Biochemist: The target is a KTSC domain containing protein from Pachyviridae, possibly just one domain of it. Its sequence is: MNKIEWIPVNSSQIKGIGHDGDLTLYIKFKRKDTVYSYWPIENIQFIEFKDAESIGSYFHQNLKMNKTLVITNESKKNT

The starting antibody Fv is: VH: QVQLQQSGPGLVKPSGTLSLTCAVSGASVSDLKYVSWVRQSPGRGLEWIGGIHYSGITFYSPSLKSRVTMSVDQPKNQFSLHLTSVTAADTAVYYCARMGGRRDYWGQGTLVTVSS VL: DIQLTQSPSSLSVSVGDRVTITCRASQAISNLFAWYQQKPGKAPKLLLYAVSTLYSGVPSRFSGSGSGTDFTLTISSLQPEDFATYYCQHFGPETFFGGGTKVEIK

This is the structural model for those sequences.
């Protein structure tokens, strides 16, 4: 399991973002440090997200309600 | 190092259920993220059957959706395929596969024959 | 629903020939696009992913290009081990394969 390089971002909701170098985007939210994964996300789209003028707007427009993605709460595990 | 080892019967009677298992070694199912099942009828091309995310979310080919189910067992580190109401048209080599980029892994393939 | 149409369905070629195989999508697709090689009795083997990125261990005579609806696999100088069937693929939660292109010895 590769360690995620977290990139801090300027957003009211999002604390940081990271990509595993394959197809999984990770977002850490400020509320309770909850981590979600978004799959499949190509590295080029991660770069677009990282460099967006507004991280919050990019998230809402491209990721939050994107039905082509599998979104998983990584802070909650099956026990 | 990562291996997908398939198991399951190679002969299924018409109207029965085809059941296959894909056991993962060298990685966890959560590390693989998404595993697909792909089949190939004799002398024909590759047909995607469906895929399952380790969270349990599934996607199925529209042509097979009514007859196919897939599951993941994280404790056993394996994926399963079930195809119901089989006919001779379902005779094929079945593969489990992790696709999508720099890590591409395929099971060894299982020939399943539908015959009485 | 995305359909991938490969052209040609088969080729008769000689060692050393330049081989070009095309794949056309029924609508614009992302760059989650791959080419596979398959030999009889074997599982498919990934050649290229993300349109043009060589998979580990794949010789540089294989190259890929394209975007949107039109994608191409090129073998710059065919080798004896390259006689096989080639498939294009768009990967995602729903995945689609082309119909295949059989590359045969002339």
């Amino acid at each position: 399991m590769n360690k995620i390089e977290w990139i801090p971002v300027n957003s009211s909701q999002i604390k940081g973002i990271g990509h595993d170098g394959d197809l999984t985007l990770y977002i850490k939210f400020k509320r309770k440090d909850t981590v979600y994964s978004y799959w499949p996300i190509e590295n080029i789209q991660f770069i677009e997200f990282k460099d967006a003028e507004s991280i919050g707007s990019y998230f809402h427009q491209n990721l939050k309600m994107n039905k082509t993605l599998v979104i998983t709460n990584e802070s909650k595990k099956n026990t | 190092q990562v291996q997908l080892q398939q198991s399951g019967p190679g002969l299924v009677k018409p109207s029965g259920t085809l059941s296959l298992t894909c056991a993962v070694s060298g990685a966890s199912v959560s590390d693989l993220k998404y595993v697909s099942w792909v089949r190939q009828s004799p002398g024909r091309g590759l047909e995607w059957i469906g895929g399952i995310h380790y969270s349990g979310i599934t996607f199925y080919s529209p042509s097979l959706k009514s007859r196919v189910t897939m599951s993941v067992d994280q404790p056993k580190n394996q994926f399963s395929l079930h195809l119901t109401s089989v006919t001779a048209a379902d005779t094929a080599v079945y593969y489990c596969a992790r696709m999508g980029g720099r890590r591409d892994y395929w099971g060894q393939g299982t020939l399943v024959t539908v015959s009485s | 629903d995305i359909q991938l149409t490969q052209s040609p369905s088969s080729l008769s070629v000689s060692v050393g020939d330049r081989v070009t195989i095309t794949c056309r999508a029924s609508q614009a697709i992302s760059n989650l696009f791959a080419w596979y090689q398959q030999k009889p009795g074997k599982a498919p083997k990934l050649l290229l992913y993300a349109v043009s990125t060589l998979y580990s261990g794949v010789p540089s005579r294989f190259s890929g290009s394209g975007s949107g609806t039109d994608f191409t696999l090129t073998i710059s100088s065919l080798q004896p081990e390259d006689f096989a069937t080639y498939y294009c693929q768009h990967f995602g939660p729903e995945t689609f394969f082309g119909g295949g292109t059989k590359v045969e010895i002339k």

Where does it sit?

Structural biologist: On strand residues W39 and V70 and neighbouring loops, with acidic D22, E42 and E74 around them. The structures and binding outcomes here are all computed predictions, not measurements. Numbering is sequential along each chain: H: marks heavy, L: light, and target residues have no prefix.

Biochemist: The first step is H:F59S, in CDR-H2, where the phenylalanine rests against V70. What happens?

Structural biologist: The mutant is predicted to bind worse. Serine makes no lasting contact, and although H:I57 and L:P93 now reach V70, they apparently cannot replace the ring.

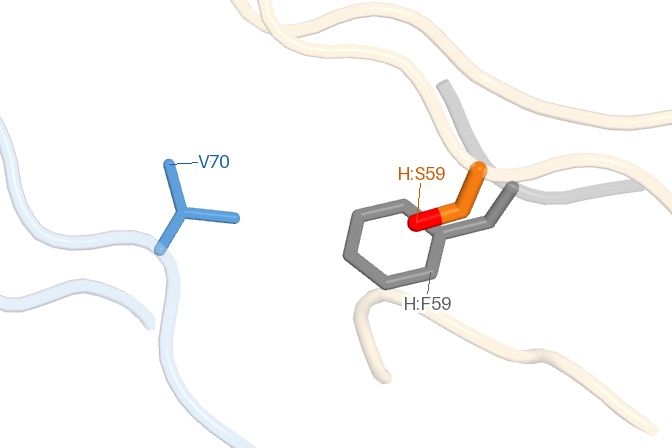
H:F59S beside V70, with the old side chain gray, the new one orange and target residues blue. Only one of the repeated predictions is pictured each time, with dashes for its possible hydrogen bonds; the discussion ignores those that don't recur across predictions.

Biochemist: What about H:R102S? That CDR-H3 arginine hydrogen-bonds to the backbone of G21.

Structural biologist: Predicted binding is about the same, so the parent stays. Serine only grazes D22, which suggests the lost bond contributes little.

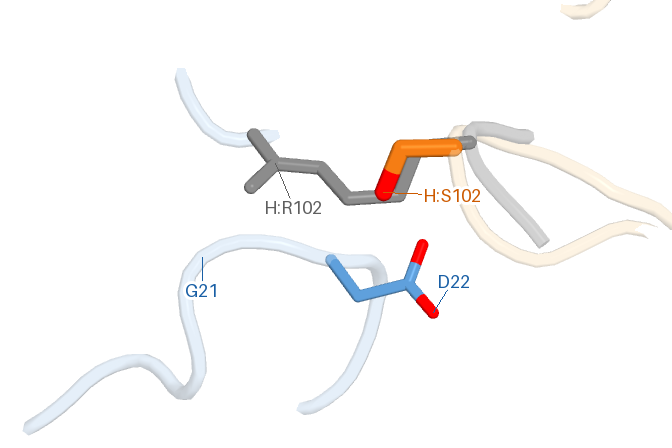
H:R102S with G21 and D22.

Biochemist: H:Y34 in CDR-H1 lies against W39. How does H:Y34I fare?

Structural biologist: It is predicted to bind more weakly. Isoleucine still touches W39, but H:H53 no longer does. The flat ring probably fits the tryptophan better and supports its neighbour.

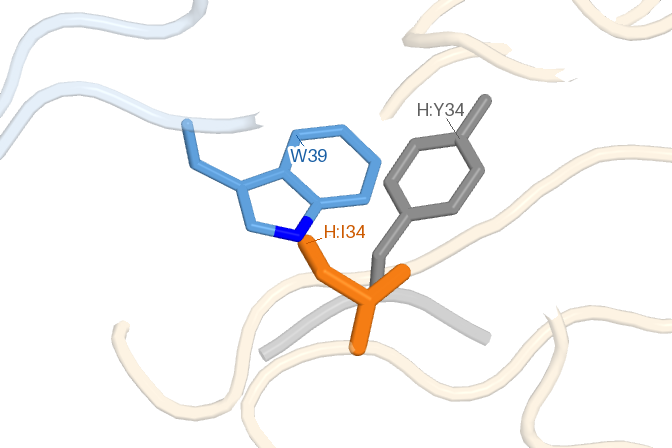
H:Y34I next to W39.

Biochemist: Next come H:K33H and H:H53V. The lysine hydrogen-bonds to Y26, and the original histidine touches W39 and V70.

Structural biologist: The prediction is essentially unchanged, and neither is kept. H:H33 picks up W39, while H:V53 holds only V70, joined there by L:P93. Gains and losses may cancel.

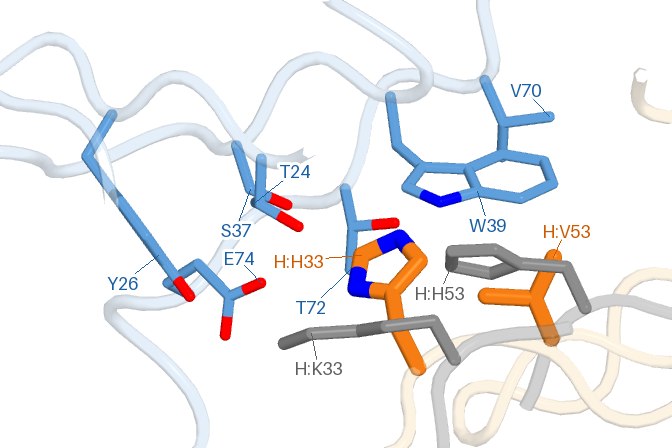
H:K33H and H:H53V with target residues including Y26, W39 and V70.

Biochemist: And L:L32N with L:F33L, in CDR-L1? L:L32 sits against P40 and E42, while L:F33 has no steady target contact.

Structural biologist: Together they are predicted to bind worse. Asparagine merely brushes E42, and L:L33 makes no steady contact either. Lost packing or a change in the loop's support could be responsible.

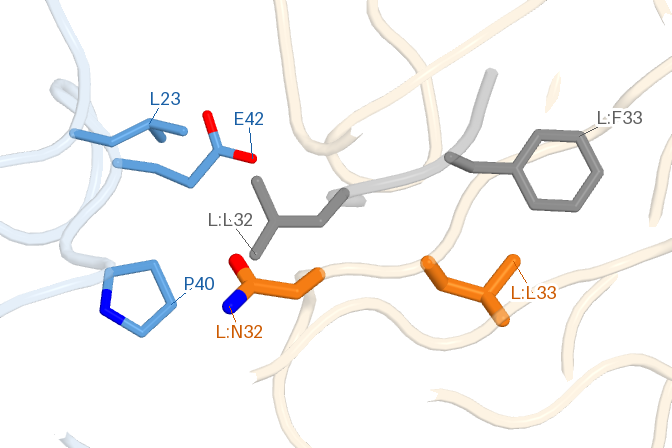
L:L32N and L:F33L with L23, P40 and E42.

Biochemist: What if that leucine against P40 and E42 grows instead, with L:L32W?

Structural biologist: That design is predicted to bind far worse. No reliable pose emerges, so I can only guess that tryptophan is too bulky here.

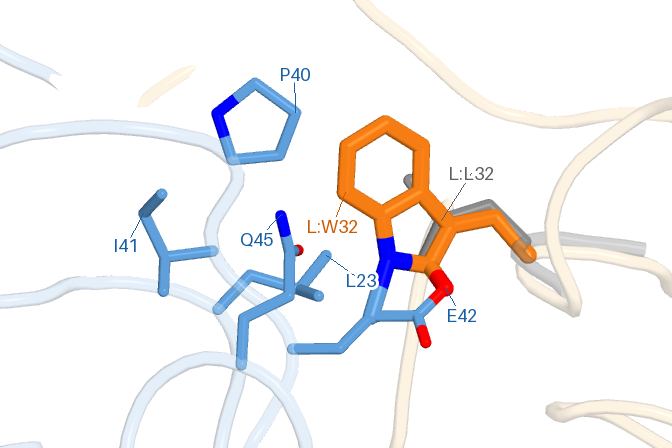
L:L32W with target residues including P40 and E42.

Biochemist: H:Y54R replaces a CDR-H2 tyrosine that hydrogen-bonds to E74. What comes of it?

Structural biologist: It is predicted to bind more tightly and becomes the parent. Arginine forms a salt bridge with E74 and a hydrogen bond to Y26, while H:K33 moves from Y26 to D20 and D22. The charge pairing plausibly outweighs repulsion from nearby K77.

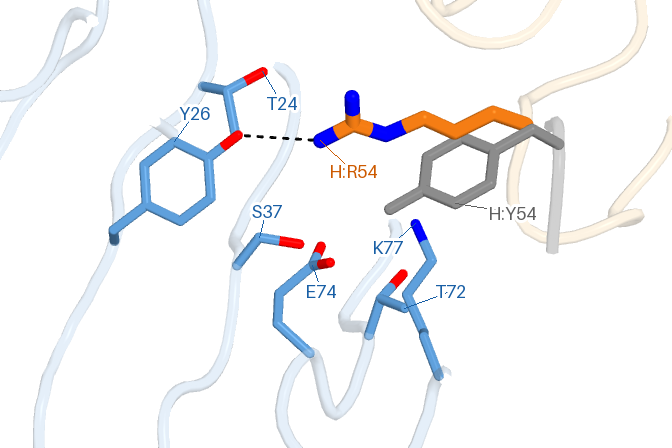
H:Y54R with target residues including Y26, E74 and K77.

Biochemist: Now H:H53Y and L:N31F. The histidine contacts W39 and V70, and the asparagine just skims E42.

Structural biologist: This pair is predicted to bind better, and both carry forward. Tyrosine keeps W39 and V70, while phenylalanine spreads across E42 and helix residues I44, Q45 and E48. L:A50 gains E42 and L:F91 gains P40, though H:R54 loses Y26 and L:L32 loses a contact with L23. The extra buried surface probably helps, but I cannot divide the credit.

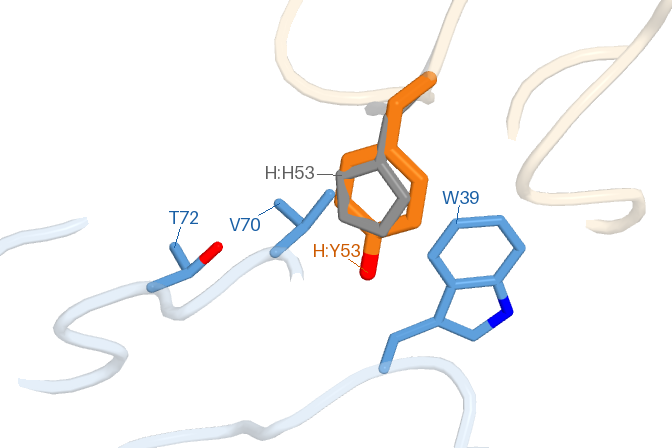
H:H53Y with W39, V70 and T72.

Biochemist: How about L:A50K with L:P93Y? The CDR-L2 alanine touches E42, and the CDR-L3 proline lies on W39, P40 and T68.

Structural biologist: The model predicts much weaker binding and finds no dependable pose. Both put large side chains where compact ones sat against the target, so either could crowd the interface.

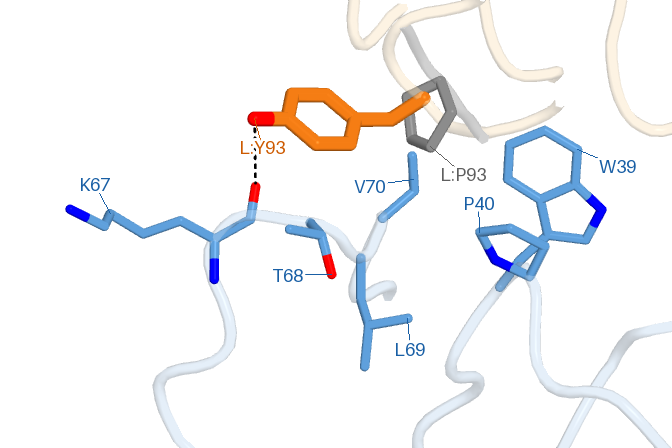
L:P93Y with target residues including W39, P40 and T68.

Biochemist: Then there are H:K33Y, H:S55V and L:L32N. The lysine pairs with D20 and hydrogen-bonds to T24 and the D22 backbone. The serine has no regular partner, and the leucine touches P40.

Structural biologist: The trio is predicted to bind more tightly, making it the new parent. H:Y33 lies against W39, L:N32 packs against P40 and hydrogen-bonds to its backbone, and H:V55 has no steady contact. The H:G101 backbone bonds to E42, H:R54 regains its E74 salt bridge, and L:P93 trades P40 for V70. No mutation can be credited alone, but L:L32N appeared in a losing pair earlier, so its surroundings may matter.

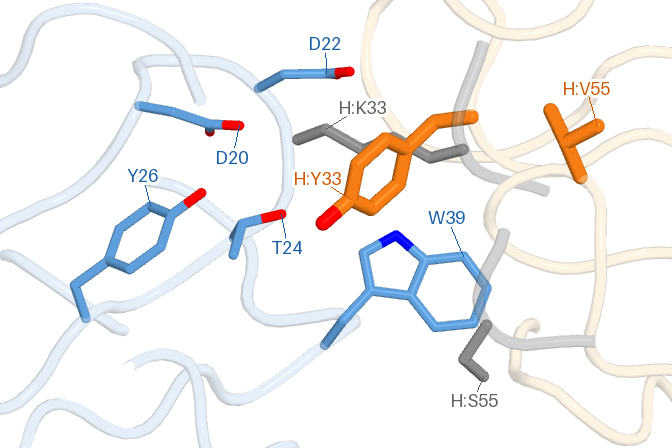
H:K33Y and H:S55V with target residues including D20, T24 and W39.

Biochemist: What do H:Y34I, L:F31H and L:P93F do together? The tyrosine touches W39, the phenylalanine covers E42, I44, Q45 and E48, and the proline meets W39, T68 and V70.

Structural biologist: They are predicted to bind much worse. H:I34 keeps W39, but L:H31 retains only Q45 and a hydrogen bond to E48. L:F93 leaves W39, keeping T68 and V70 and adding a backbone bond to T68. H:Y34I was unfavorable alone, and thinner coverage of the helix and W39 may add to that.

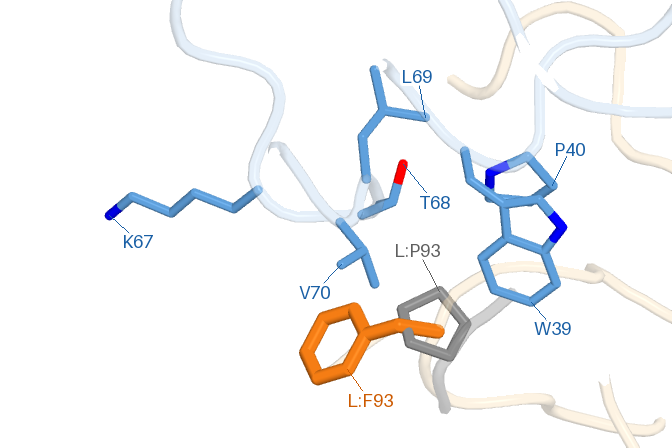
L:P93F with target residues including W39, T68 and V70.

Biochemist: Consider H:Y33K, H:R54L and L:F31N. These replace the ring on W39, the salt bridge to E74 and the ring on the helix.

Structural biologist: Far weaker binding is predicted. Lysine pairs with D20 again, but leucine finds no stable partner and asparagine hardly reaches E42 and Q45. One salt bridge seemingly cannot offset all three losses.

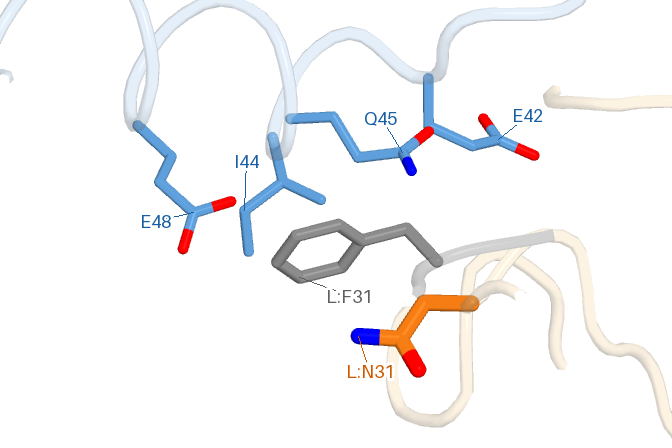
L:F31N with E42, I44, Q45 and E48.

Biochemist: And H:G100I with L:G92N? The CDR-H3 glycine lightly touches D22 and L23, and the CDR-L3 glycine lightly touches W39 and P40.

Structural biologist: This version is predicted to bind far more weakly. Isoleucine reaches L23 and W39, asparagine reaches T68, and H:R102 leans on D22. However, H:G101 loses its bond to E42 and L:P93 leaves V70. Despite the added contacts, these loops may need glycine's small size or backbone freedom.

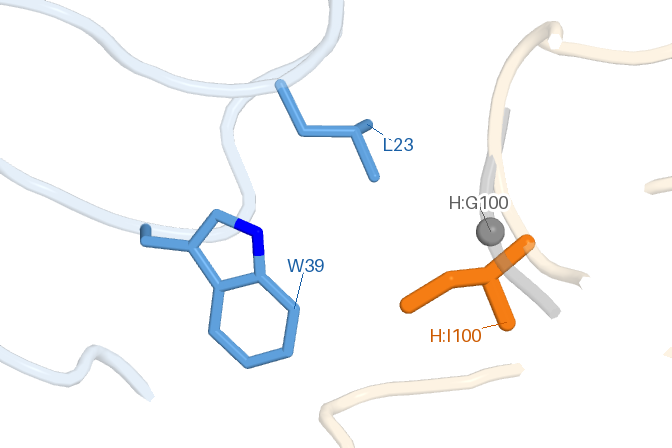
H:G100I with L23 and W39.

Biochemist: Take H:Y53W, H:F59I and L:S30K. The tyrosine covers W39 and V70, the phenylalanine touches V70, and the serine grazes Q45.

Structural biologist: That combination is predicted to bind worse. Tryptophan keeps both partners and lysine forms a salt bridge with E48, but isoleucine misses V70, as serine did. H:G101 and L:F31 lose E42, and L:P93 swaps W39 for L69. Losing the ring at H:59 is a likely contributor.

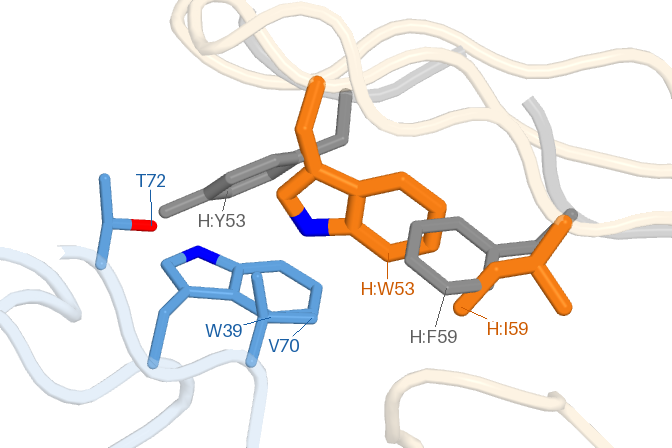
H:Y53W and H:F59I with W39, V70 and T72.

Biochemist: What of H:Y33R, L:F91I and L:G92A? The tyrosine rests on W39, the phenylalanine on W39 and P40, and the glycine skims both.

Structural biologist: The design is predicted to bind more weakly. Arginine hydrogen-bonds to T24, isoleucine only brushes P40, and alanine brushes P40 and T68. The H:G101 bond to E42 also goes. Taking two rings off W39 could explain the decline.

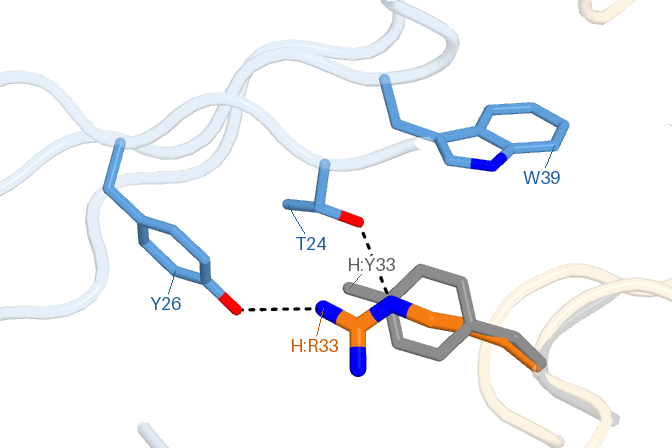
H:Y33R with T24, Y26 and W39.

Biochemist: H:R54 pairs with E74 but sits near the positive K77. What does H:R54A do?

Structural biologist: Alanine is predicted to bind worse. It holds no target contact, and H:Y53 slips off V70. Arginine's salt bridge appears to be worth the nearby like charge.

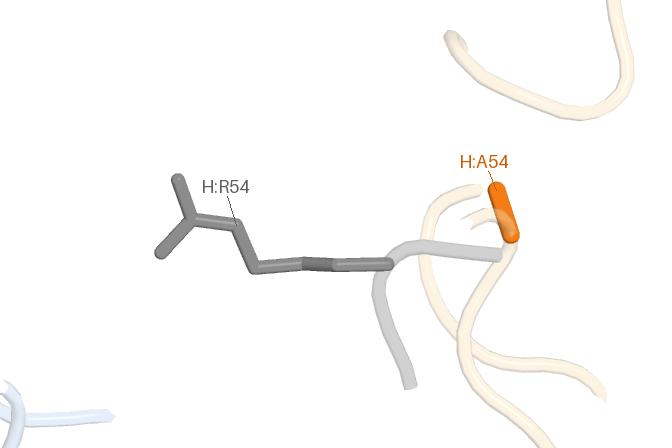
H:R54A, with the old binder overlaid on the new pose and no target residue close enough to draw.

Biochemist: So which design is best overall?

Structural biologist: The one carrying H:K33Y, H:H53Y, H:Y54R, H:S55V, L:N31F and L:L32N. It is predicted to bind far better than the start, with a confidently modelled interface.

Its sequence is: VH: QVQLQQSGPGLVKPSGTLSLTCAVSGASVSDLYYVSWVRQSPGRGLEWIGGIYRVGITFYSPSLKSRVTMSVDQPKNQFSLHLTSVTAADTAVYYCARMGGRRDYWGQGTLVTVSS VL: DIQLTQSPSSLSVSVGDRVTITCRASQAISFNFAWYQQKPGKAPKLLLYAVSTLYSGVPSRFSGSGSGTDFTLTISSLQPEDFATYYCQHFGPETFFGGGTKVEIK

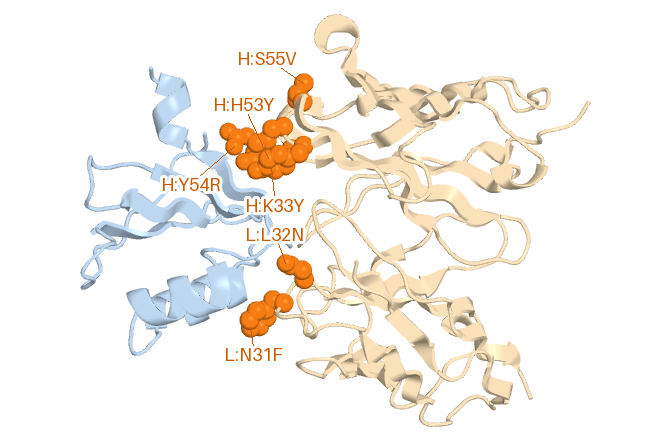
The final complex, with the target pale blue, the binder pale orange and side chains that differ from the start as orange spheres.

Biochemist: What does this target want from a binder?

Structural biologist: The predictions favor aromatic rings around W39 and V70: tyrosines at H:33, H:34 and H:53, and phenylalanines at H:59 and L:91. They also favor phenylalanine at L:31 against the helix, and asparagine at L:32 bonding to the P40 backbone in this setting. Single mutations support H:Y34, H:F59 and H:R54 most directly, while the other preferences rest on combinations.

Around that core, the models favor arginine at H:54 for E74. H:R98 and H:R103 pair with D22 in both the starting and final designs, though neither is varied, and H:R102 seems replaceable.

The predictions argue against shrinking the rings, placing tryptophan at L:32, or trading packing for a stray salt bridge. They also caution against enlarging H:G100, L:A50, L:G92 or L:P93, although those changes appear only alongside others.